Researcher: The target is a quercetin dioxygenase-like cupin family protein from Chitinophaga, possibly just one domain of it.

Target sequence: MKSFPMKKLLVAMAVLSAGAAAAQTAPVRKQLLQQDLPAFPVEEVRMDQITLAPGQGAPVHHHPGEVYGYIVSGGIIYQPAGAAAVLLHAGDAFREIAGQEITQFKNAYADQPASFVAVYLLKKGQPPIIIKK

Starting binder: SELLEEFEEDGVRLRLVEYEGKFIINIEMPADSPAVEPVRELAKEYDGDEWNELDEVIFQFQYEDEEEAREVYERAREAIEEALEEARRQ

Predicted structure:
Amino acid sequence: MKSFPMKKLLVAMAVLSAGAAAAQTAPVRKQLLQQDLPAFPVEEVRMDQITLAPGQGAPVHHHPGEVYGYIVSGGIIYQPAGAAAVLLHAGDAFREIAGQEITQFKNAYADQPASFVAVYLLKKGQPPIIIKK
Amino acid sequence: SELLEEFEEDGVRLRLVEYEGKFIINIEMPADSPAVEPVRELAKEYDGDEWNELDEVIFQFQYEDEEEAREVYERAREAIEEALEEARRQ
Repeated sequence: MKSFPMKKLLVAMAVLSAGAAAAQTAPVRKQLLQQDLPAFPVEEVRMDQITLAPGQGAPVHHHPGEVYGYIVSGGIIYQPAGAAAVLLHAGDAFREIAGQEITQFKNAYADQPASFVAVYLLKKGQPPIIIKK
Repeated sequence: SELLEEFEEDGVRLRLVEYEGKFIINIEMPADSPAVEPVRELAKEYDGDEWNELDEVIFQFQYEDEEEAREVYERAREAIEEALEEARRQ
């Protein structure tokens, strides 16, 4: 006499409860940047993650649109024209004002890469960067 | 500003853009693209600018004259197409 395997009919609503794990610990929020913008159309958002090897940096440039960035790792020397250079570290946000000349944007360290996210607010088709001739 | 021409193939993006009365050729590609060296030679010939990142390179040419910009744009497109086609044969 052969035994019949009993197939368990599992009627379960499987709800993935990632939110339940979050309910066990309070969320932490840290505002990195808040910026009012003049009213003008933004037609394209572009987000790049960029990595600079030791010794790498951007030429002198400006952006046709607003840029908002976040340093992922390493450090960046950042200097808009007319301002003092600052050192940005992982966890820092930064802004490049549309049309503002940037005189330094480079890897701050000789022995490690620097990585950051740049979010460009553009009109359709604009290049993300305009290199100074 | 206005996008006038665009070509994309194998991670190479070539654009011709009017911006503030100038005509800008902007080329973005992976740093290991077979098109990098042909475009670098073109930049030497036409006094273009180059920006290197770890994984990407950007070349940019700027002109006040649209017809001059369009000539260089077509030279760049041809150089890119030839390099990508040659790489596919190997």

Modeller: Every structure and outcome here is computed, so the rankings are predictions of binding, not measurements.

Researcher: What does Tyr19Lys+Glu28Thr do?

Modeller: It scores far below the starting design. Binder Tyr19, on the second strand, hydrogen-bonds to target His62 and lies against Pro64 and Ile130, while Glu28, on the third, forms a salt bridge with target Arg46. The mutant has no reliable predicted placement. Losing the ring, the acid or both could be responsible.

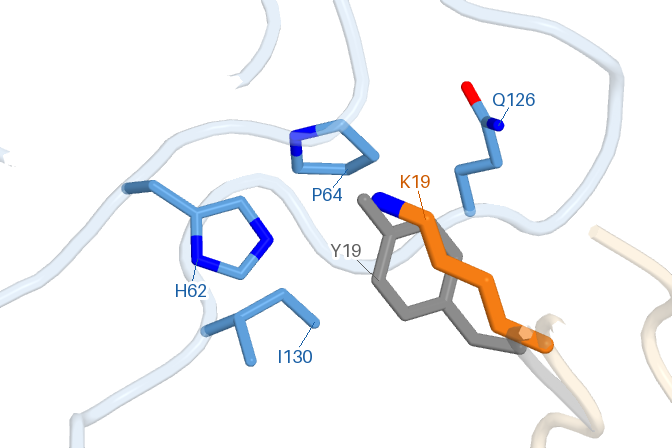
Tyr19Lys, overlaid on the earlier pose near His62, Pro64 and Ile130, with the old side chain gray, the new one orange and target residues blue. The close-ups each come from a single predicted structure, whose polar contacts are dashed; a bond that most other predictions lack is treated as absent in the text.

Researcher: And Tyr19Thr+Trp51Ile+Gln60Leu?

Modeller: This is predicted to destabilize the complex severely, leaving the binder's position uncertain. Besides Tyr19, it replaces Trp51, which rests on target Ala58, Pro59 and Ile129, and Gln60, which hydrogen-bonds to the backbone of target Ile129 and Ile131. Smaller side chains probably cover less than the rings do, and leucine has no amide for those bonds.

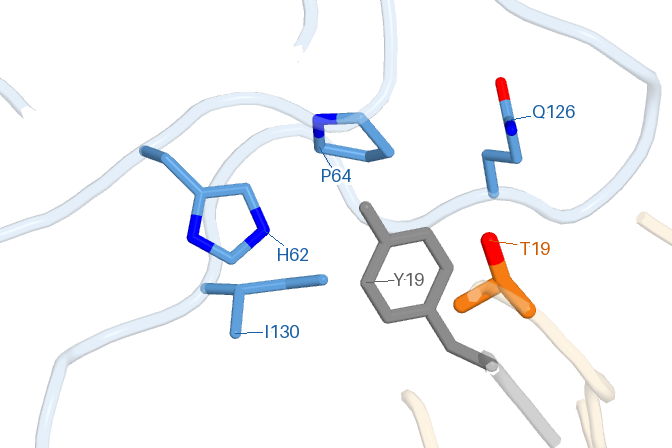
Tyr19Thr beside target His62, Pro64, Gln126 and Ile130.

Researcher: How about Arg13Asp+Gln60Val?

Modeller: It is far inferior by the score, again with no dependable structure. Binder Arg13 sits near target Arg46, so an acid there looks attractive, but any benefit could be masked by losing the Gln60 amide.

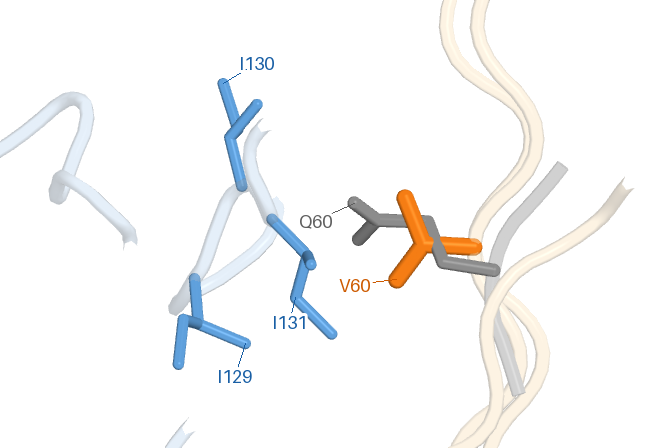
Gln60Val with target Ile129, Ile130 and Ile131.

Researcher: Then what does Gln60Val do alone?

Modeller: It also scores far below the start. On the binder's fifth strand, valine only grazes target Pro127 and Ile129, and both of glutamine's hydrogen bonds disappear. Farther away, binder Leu54 loses its backbone pairing with target Thr51, and a new salt bridge from binder Arg15 to target Glu44 does not compensate. I infer that Gln60 helps hold the whole interface in register.

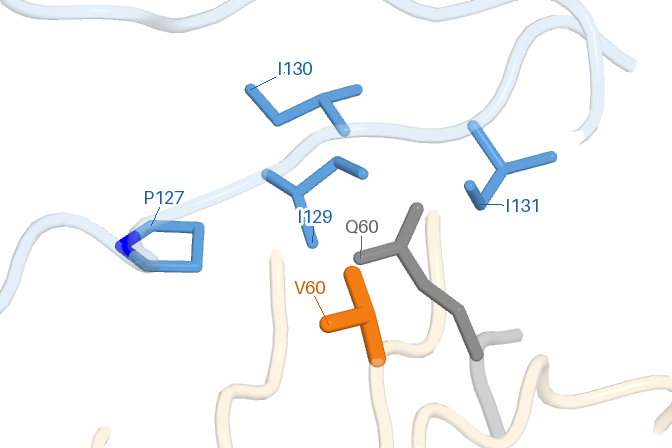
Gln60Val near target Pro127 and Ile129 through Ile131.

Researcher: What about Tyr19Arg+Trp51Tyr+Gln60Lys?

Modeller: A large destabilization is predicted, and no trustworthy arrangement emerges. Lysine can donate hydrogen bonds but, unlike glutamine, cannot accept them through its side chain, which may suit the target backbone poorly. Both aromatic positions change too, so the cause is unresolved.

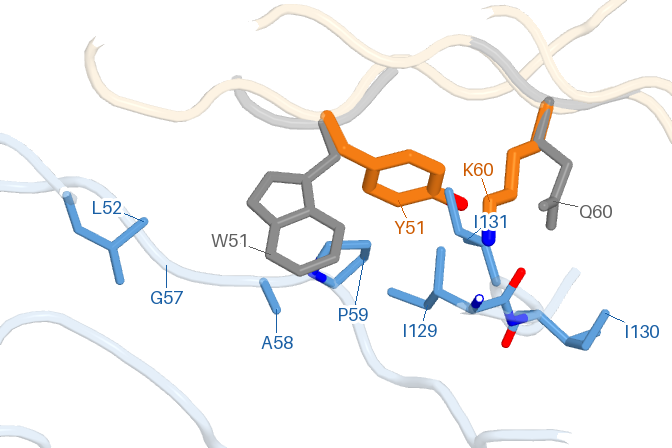
Trp51Tyr and Gln60Lys, overlaid on the earlier pose, near target Ala58, Pro59 and Ile129 through Ile131.

Researcher: How does Asn26Gln+Glu53Tyr compare?

Modeller: It falls far below the start. Binder residue 26 trades contact with target Pro127 for a hydrogen bond to the Ile129 backbone. In a binder loop, Glu53 lies against target Ile50 and Leu52 and makes a backbone hydrogen bond with Gln56, whereas tyrosine just brushes Ile50. The bond from binder Tyr19 to His62 also goes. The ring may be too bulky for this loop.

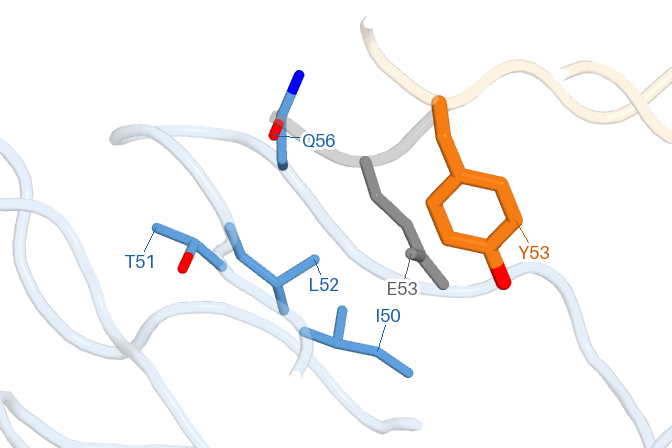
Glu53Tyr beside target Ile50, Thr51, Leu52 and Gln56.

Researcher: And Arg13Thr+Arg15Glu+Leu54Asp?

Modeller: The score puts it far behind. Neither replacement for the binder's arginines makes a lasting target contact. Asp54 keeps leucine's backbone pairing and packing with target Thr51 but loses the bond to Gln56, and binder Glu53 leaves target Leu52. A charge may be unwelcome at 54, though these modest changes do not fully explain the drop.

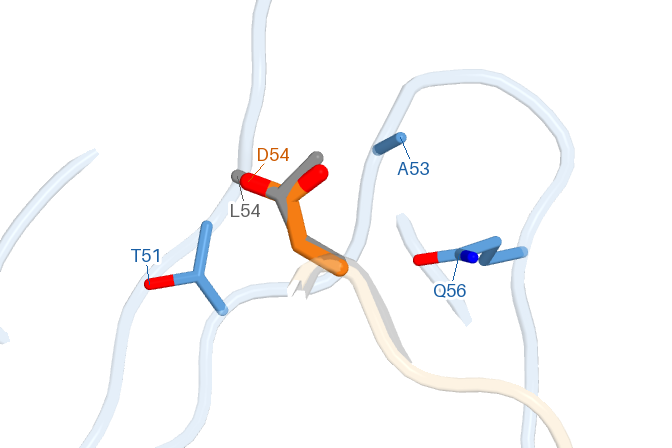
Leu54Asp with target Thr51, Ala53 and Gln56.

Researcher: What happens with Glu28Ile+Trp51Tyr+Leu54Lys?

Modeller: The complex is predicted to be much less stable. Binder Ile28 touches target Pro128 but gives up the Arg46 salt bridge, and Lys54 loses the backbone bonds to target Thr51 and Gln56. Tyr51 keeps tryptophan's partners, so the other two are likelier causes. New salt bridges, from binder Arg15 to Glu44 and binder Glu56 to Arg46, do not rescue it.

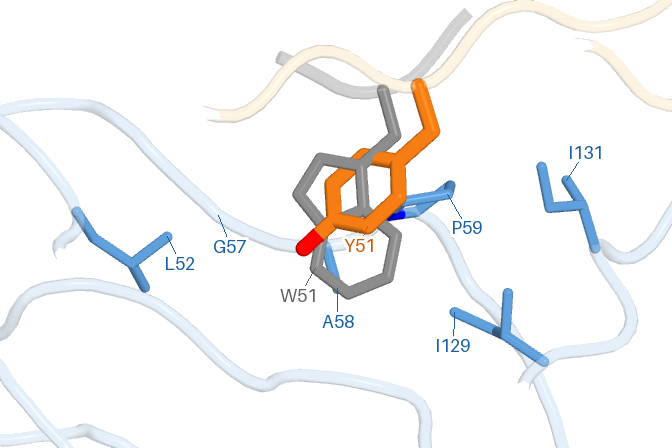
Trp51Tyr with target Ala58, Pro59 and Ile129.

Researcher: And Ser1Thr+Glu53Met+Gln60Trp?

Modeller: This mutant is greatly inferior by the score. Binder Thr1 keeps serine's hydrogen bond to target Gln126, but Met53 retains only the Ile50 contact. Trp60 bonds to the target backbone at Ile131 and no longer at Ile129, and binder Gln62 loses its own bond to Ile131. Tryptophan seems an incomplete substitute for the amide.

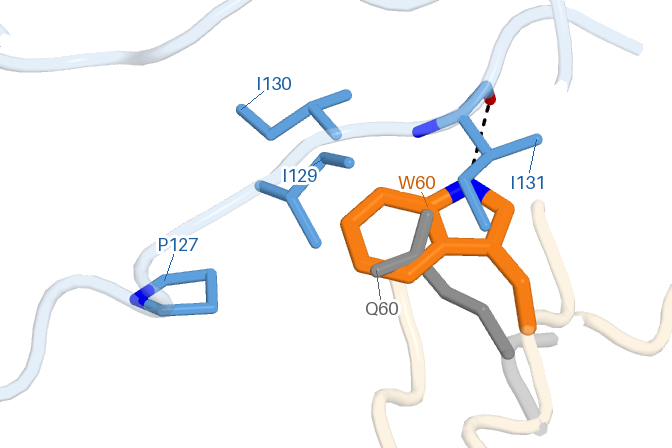
Gln60Trp near target Pro127 and Ile129 through Ile131.

Researcher: What does Asp49Gly+Asn52Thr do?

Modeller: It is predicted to stabilize the complex and becomes the working design. Both sites are on the binder's fourth strand. Asp49 packs against target Ile131 and forms a salt bridge with Lys133, while glycine scarcely reaches Ile131. Binder residue 52 only skims target Gln56 either way, and binder Gln62 loses contact with Lys133. The contacts do not explain the gain, although threonine generally suits strands better than asparagine.

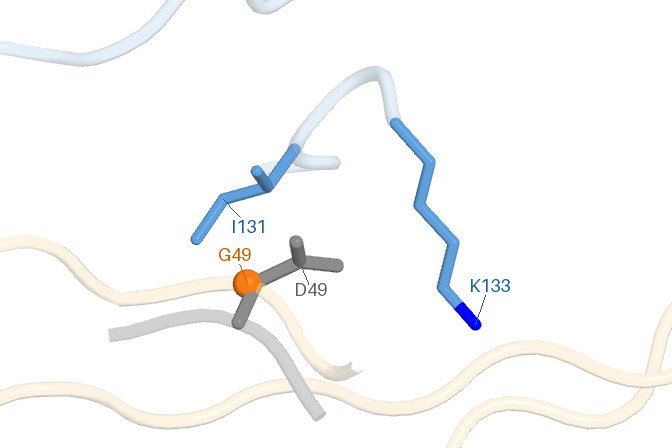
Asp49Gly beside target Ile131 and Lys133.

Researcher: And adding Glu53Ser?

Modeller: That scores above the working design and is carried forward. Serine gives up glutamate's contacts and only lightly touches the target, but its neighbours gain: binder Trp51 reaches target Leu52 and Gly57, and binder Leu54 meets target Ala53. A small residue probably lets the loop settle closer, consistent with the poor showing of the tyrosine and methionine mutants.

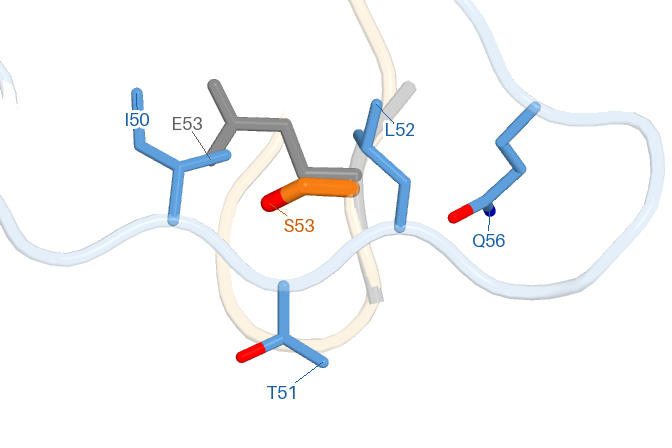
Glu53Ser with target Ile50, Thr51, Leu52 and Gln56.

Researcher: How about Leu3Met+Gly49Tyr+Leu54Tyr?

Modeller: It is predicted to destabilize the complex greatly. All three binder residues gain contacts: Met3 with target Gly125, Tyr49 with Ile131 through Lys133, and Tyr54 with Leu52 and Pro113. However, binder Trp51 loses target Leu52 and Gly57. The added bulk may undo the close fit around the tryptophan, so more contact need not mean a better prediction.

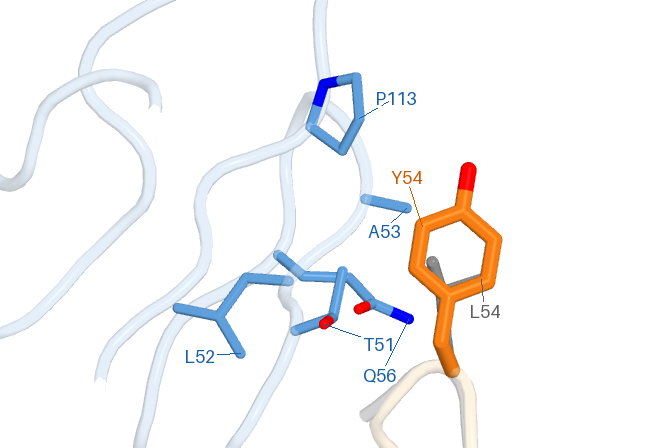
Leu54Tyr near target Thr51, Leu52, Ala53 and Pro113.

Researcher: What about Ser1Lys?

Modeller: It scores about level with the working design and is not kept. The binder's first residue loses its hydrogen bond to target Gln126, while binder Leu3 settles against Gly125. That terminal bond appears dispensable.

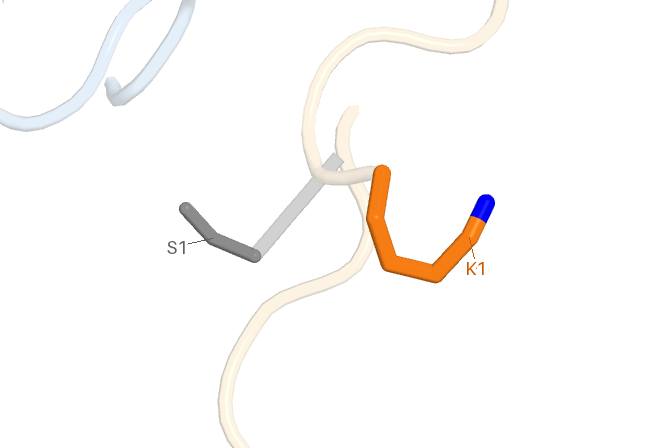
Ser1Lys, with the old binder overlaid on the new pose and no target residue near enough to draw.

Researcher: And Gln62Lys+Glu64Lys?

Modeller: The score is essentially unchanged, and the working design stays. Binder Lys62 keeps glutamine's hydrogen bond to the backbone of target Ile131, and binder residue 64 has no consistent target contact before or after. Both positions seem to tolerate a positive charge.

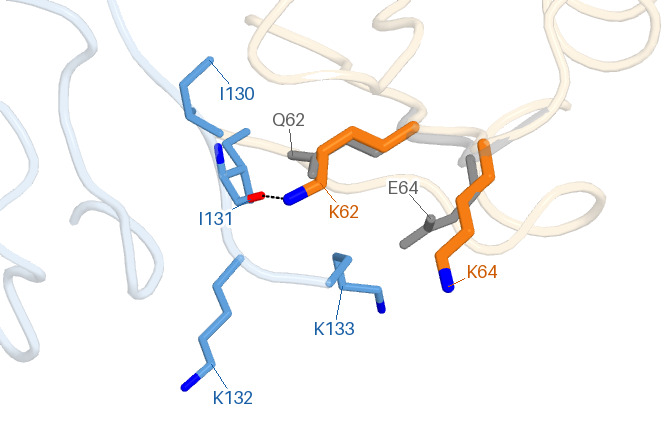
Gln62Lys and Glu64Lys, shown with target Ile130 through Lys133.

Researcher: How does Gln60Ile fare?

Modeller: It scores below the working design. Isoleucine packs against target Ile129 and Ile131, and binder Val17 and Ile24 gain contacts with Gly125 and Pro127, but the two hydrogen bonds are gone. Despite the hydrophobic neighbours, this site apparently needs a partner for the target's polar backbone.

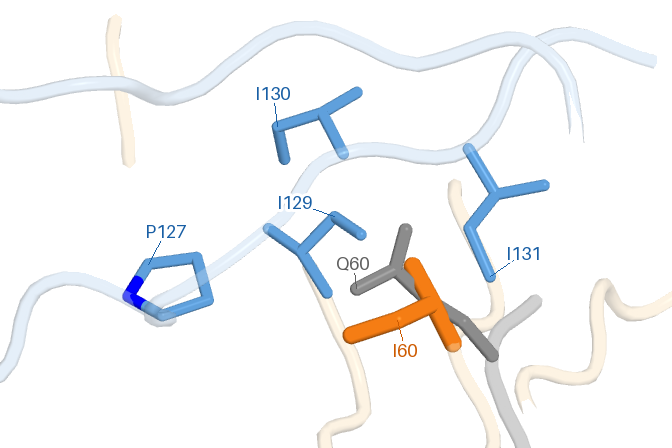
Gln60Ile near target Pro127 and Ile129 through Ile131.

Researcher: And Arg13Asn+Glu28Ala+Glu50Asp?

Modeller: It is far inferior by the score. Binder Asn13 removes the like-charge pairing with target Arg46, but Ala28 loses both the salt bridge to that arginine and contact with Pro128. Binder residue 50 remains marginal, while Trp51 and Leu54 lose target Gly57 and Ala53. The missing salt bridge is a plausible cause, though it is not isolated.

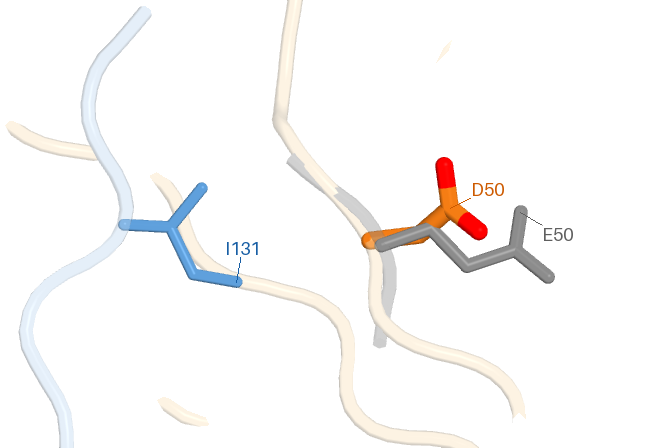
Glu50Asp beside target Ile131.

Researcher: What does Arg13Glu+Gln60Trp give?

Modeller: A steep predicted destabilization, with no credible binding geometry. Binder Glu13 could in principle complement target Arg46, but it arrives with the loss of the Gln60 amide, so its own effect remains unknown.

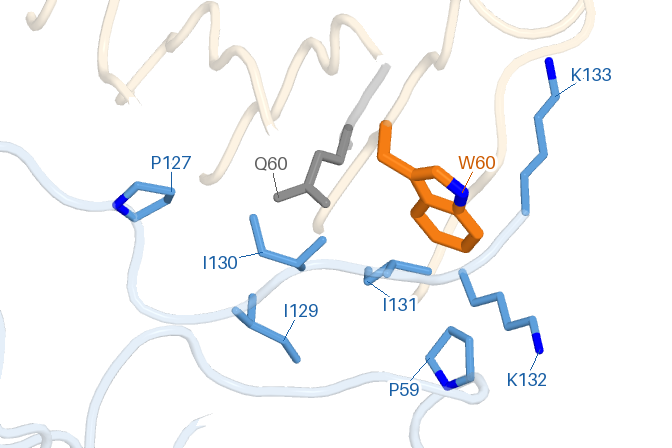
Gln60Trp with target Pro59, Pro127 and Ile129 through Lys133.

Researcher: And Val17Met+Leu54Val+Ile58Met?

Modeller: This mutant is superior by the score and becomes the working design. Binder Met17 keeps valine's contact with target Pro127. Val54 preserves the backbone pairing with target Thr51 and adds Leu52 to its Thr51 and Ala53 contacts. Met58 packs against target Ile129, which isoleucine hardly reaches and binder Trp51 now leaves. Binder Tyr19 also gains Pro127. Better hydrophobic fit is the likely reason, but no single substitution can be credited.

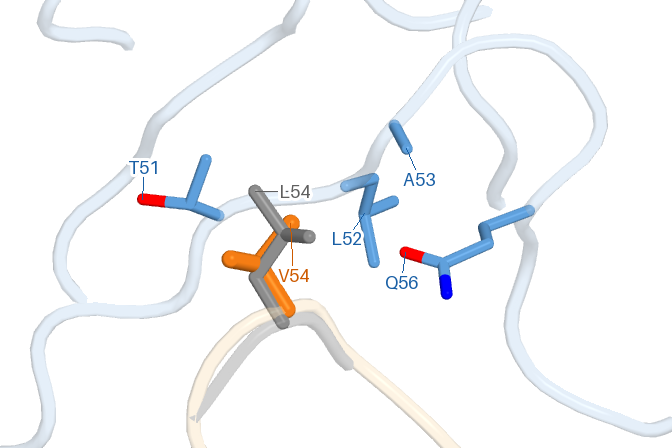
Leu54Val with target Thr51, Leu52, Ala53 and Gln56.

Researcher: What about Ser1Asn+Glu28Met+Gly48Leu?

Modeller: It scores far below the working design, and the binder shifts on the target. Binder Asn1 loses serine's contacts with target Lys124 and Gln126, Leu48 has no steady partner, and Met28 exchanges the Arg46 salt bridge for contact with Pro128. Binder Tyr19 and Trp51 lose Pro127 and Ile50. Given the neutral Ser1Lys result, I suspect the lost acid or the lost flexibility of the loop glycine.

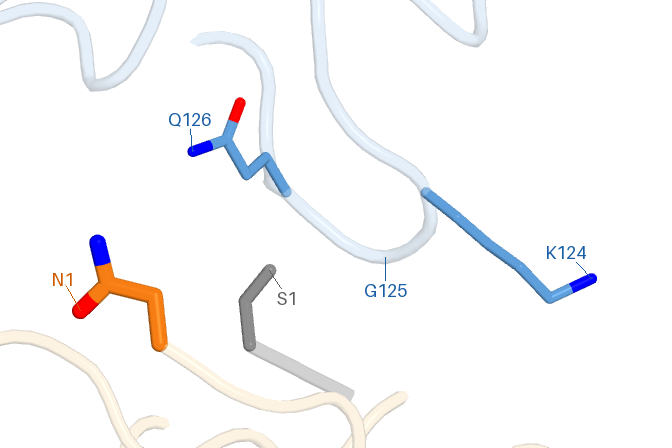
Ser1Asn near target Lys124, Gly125 and Gln126.

Researcher: Which design is best overall?

Modeller: The one carrying Val17Met+Asp49Gly+Asn52Thr+Glu53Ser+Leu54Val+Ile58Met. It scores far above the start, and its interface is predicted with confidence.

Its sequence: SELLEEFEEDGVRLRLMEYEGKFIINIEMPADSPAVEPVRELAKEYDGGEWTSVDEVMFQFQYEDEEEAREVYERAREAIEEALEEARRQ

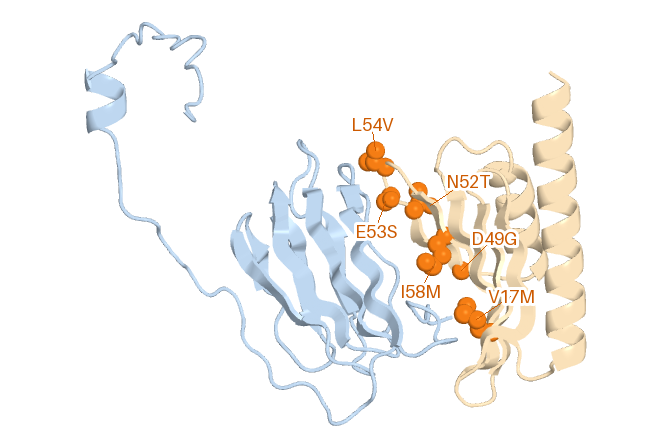
The final complex, with the target pale blue, the binder pale orange and side chains that differ from the start as orange spheres.

Researcher: What does this target want from a binder?

Modeller: The predictions favor a binder that grips two regions. Along target Pro127 to Ile131, the clearest preference is for glutamine at binder position 60, bonding to the backbone. Every mutant replacing it scores lower, including two single substitutions. Position 62 adds a bond with either glutamine or lysine, while binder Met17, Tyr19, Ile24 and Met58 cover the prolines and isoleucines.

Along target Ile50 to Pro59, the favored arrangement is a broad ring, binder Trp51, with a small residue at 53 and a compact hydrophobic one at 54 whose backbone pairs with target Thr51. Binder Glu28 supplies an acid for target Arg46. The evidence for Tyr19, Glu28, Trp51 and position 54 comes only from combined substitutions, so it is less firm.

The predictions argue against trading the Gln60 amide for hydrophobic contact and, more tentatively, against bulk at 53, a charge or ring at 54, and removing the acid at 28. Nor do they reward removing binder Arg13, despite its nearness to Arg46, though that change never appears alone.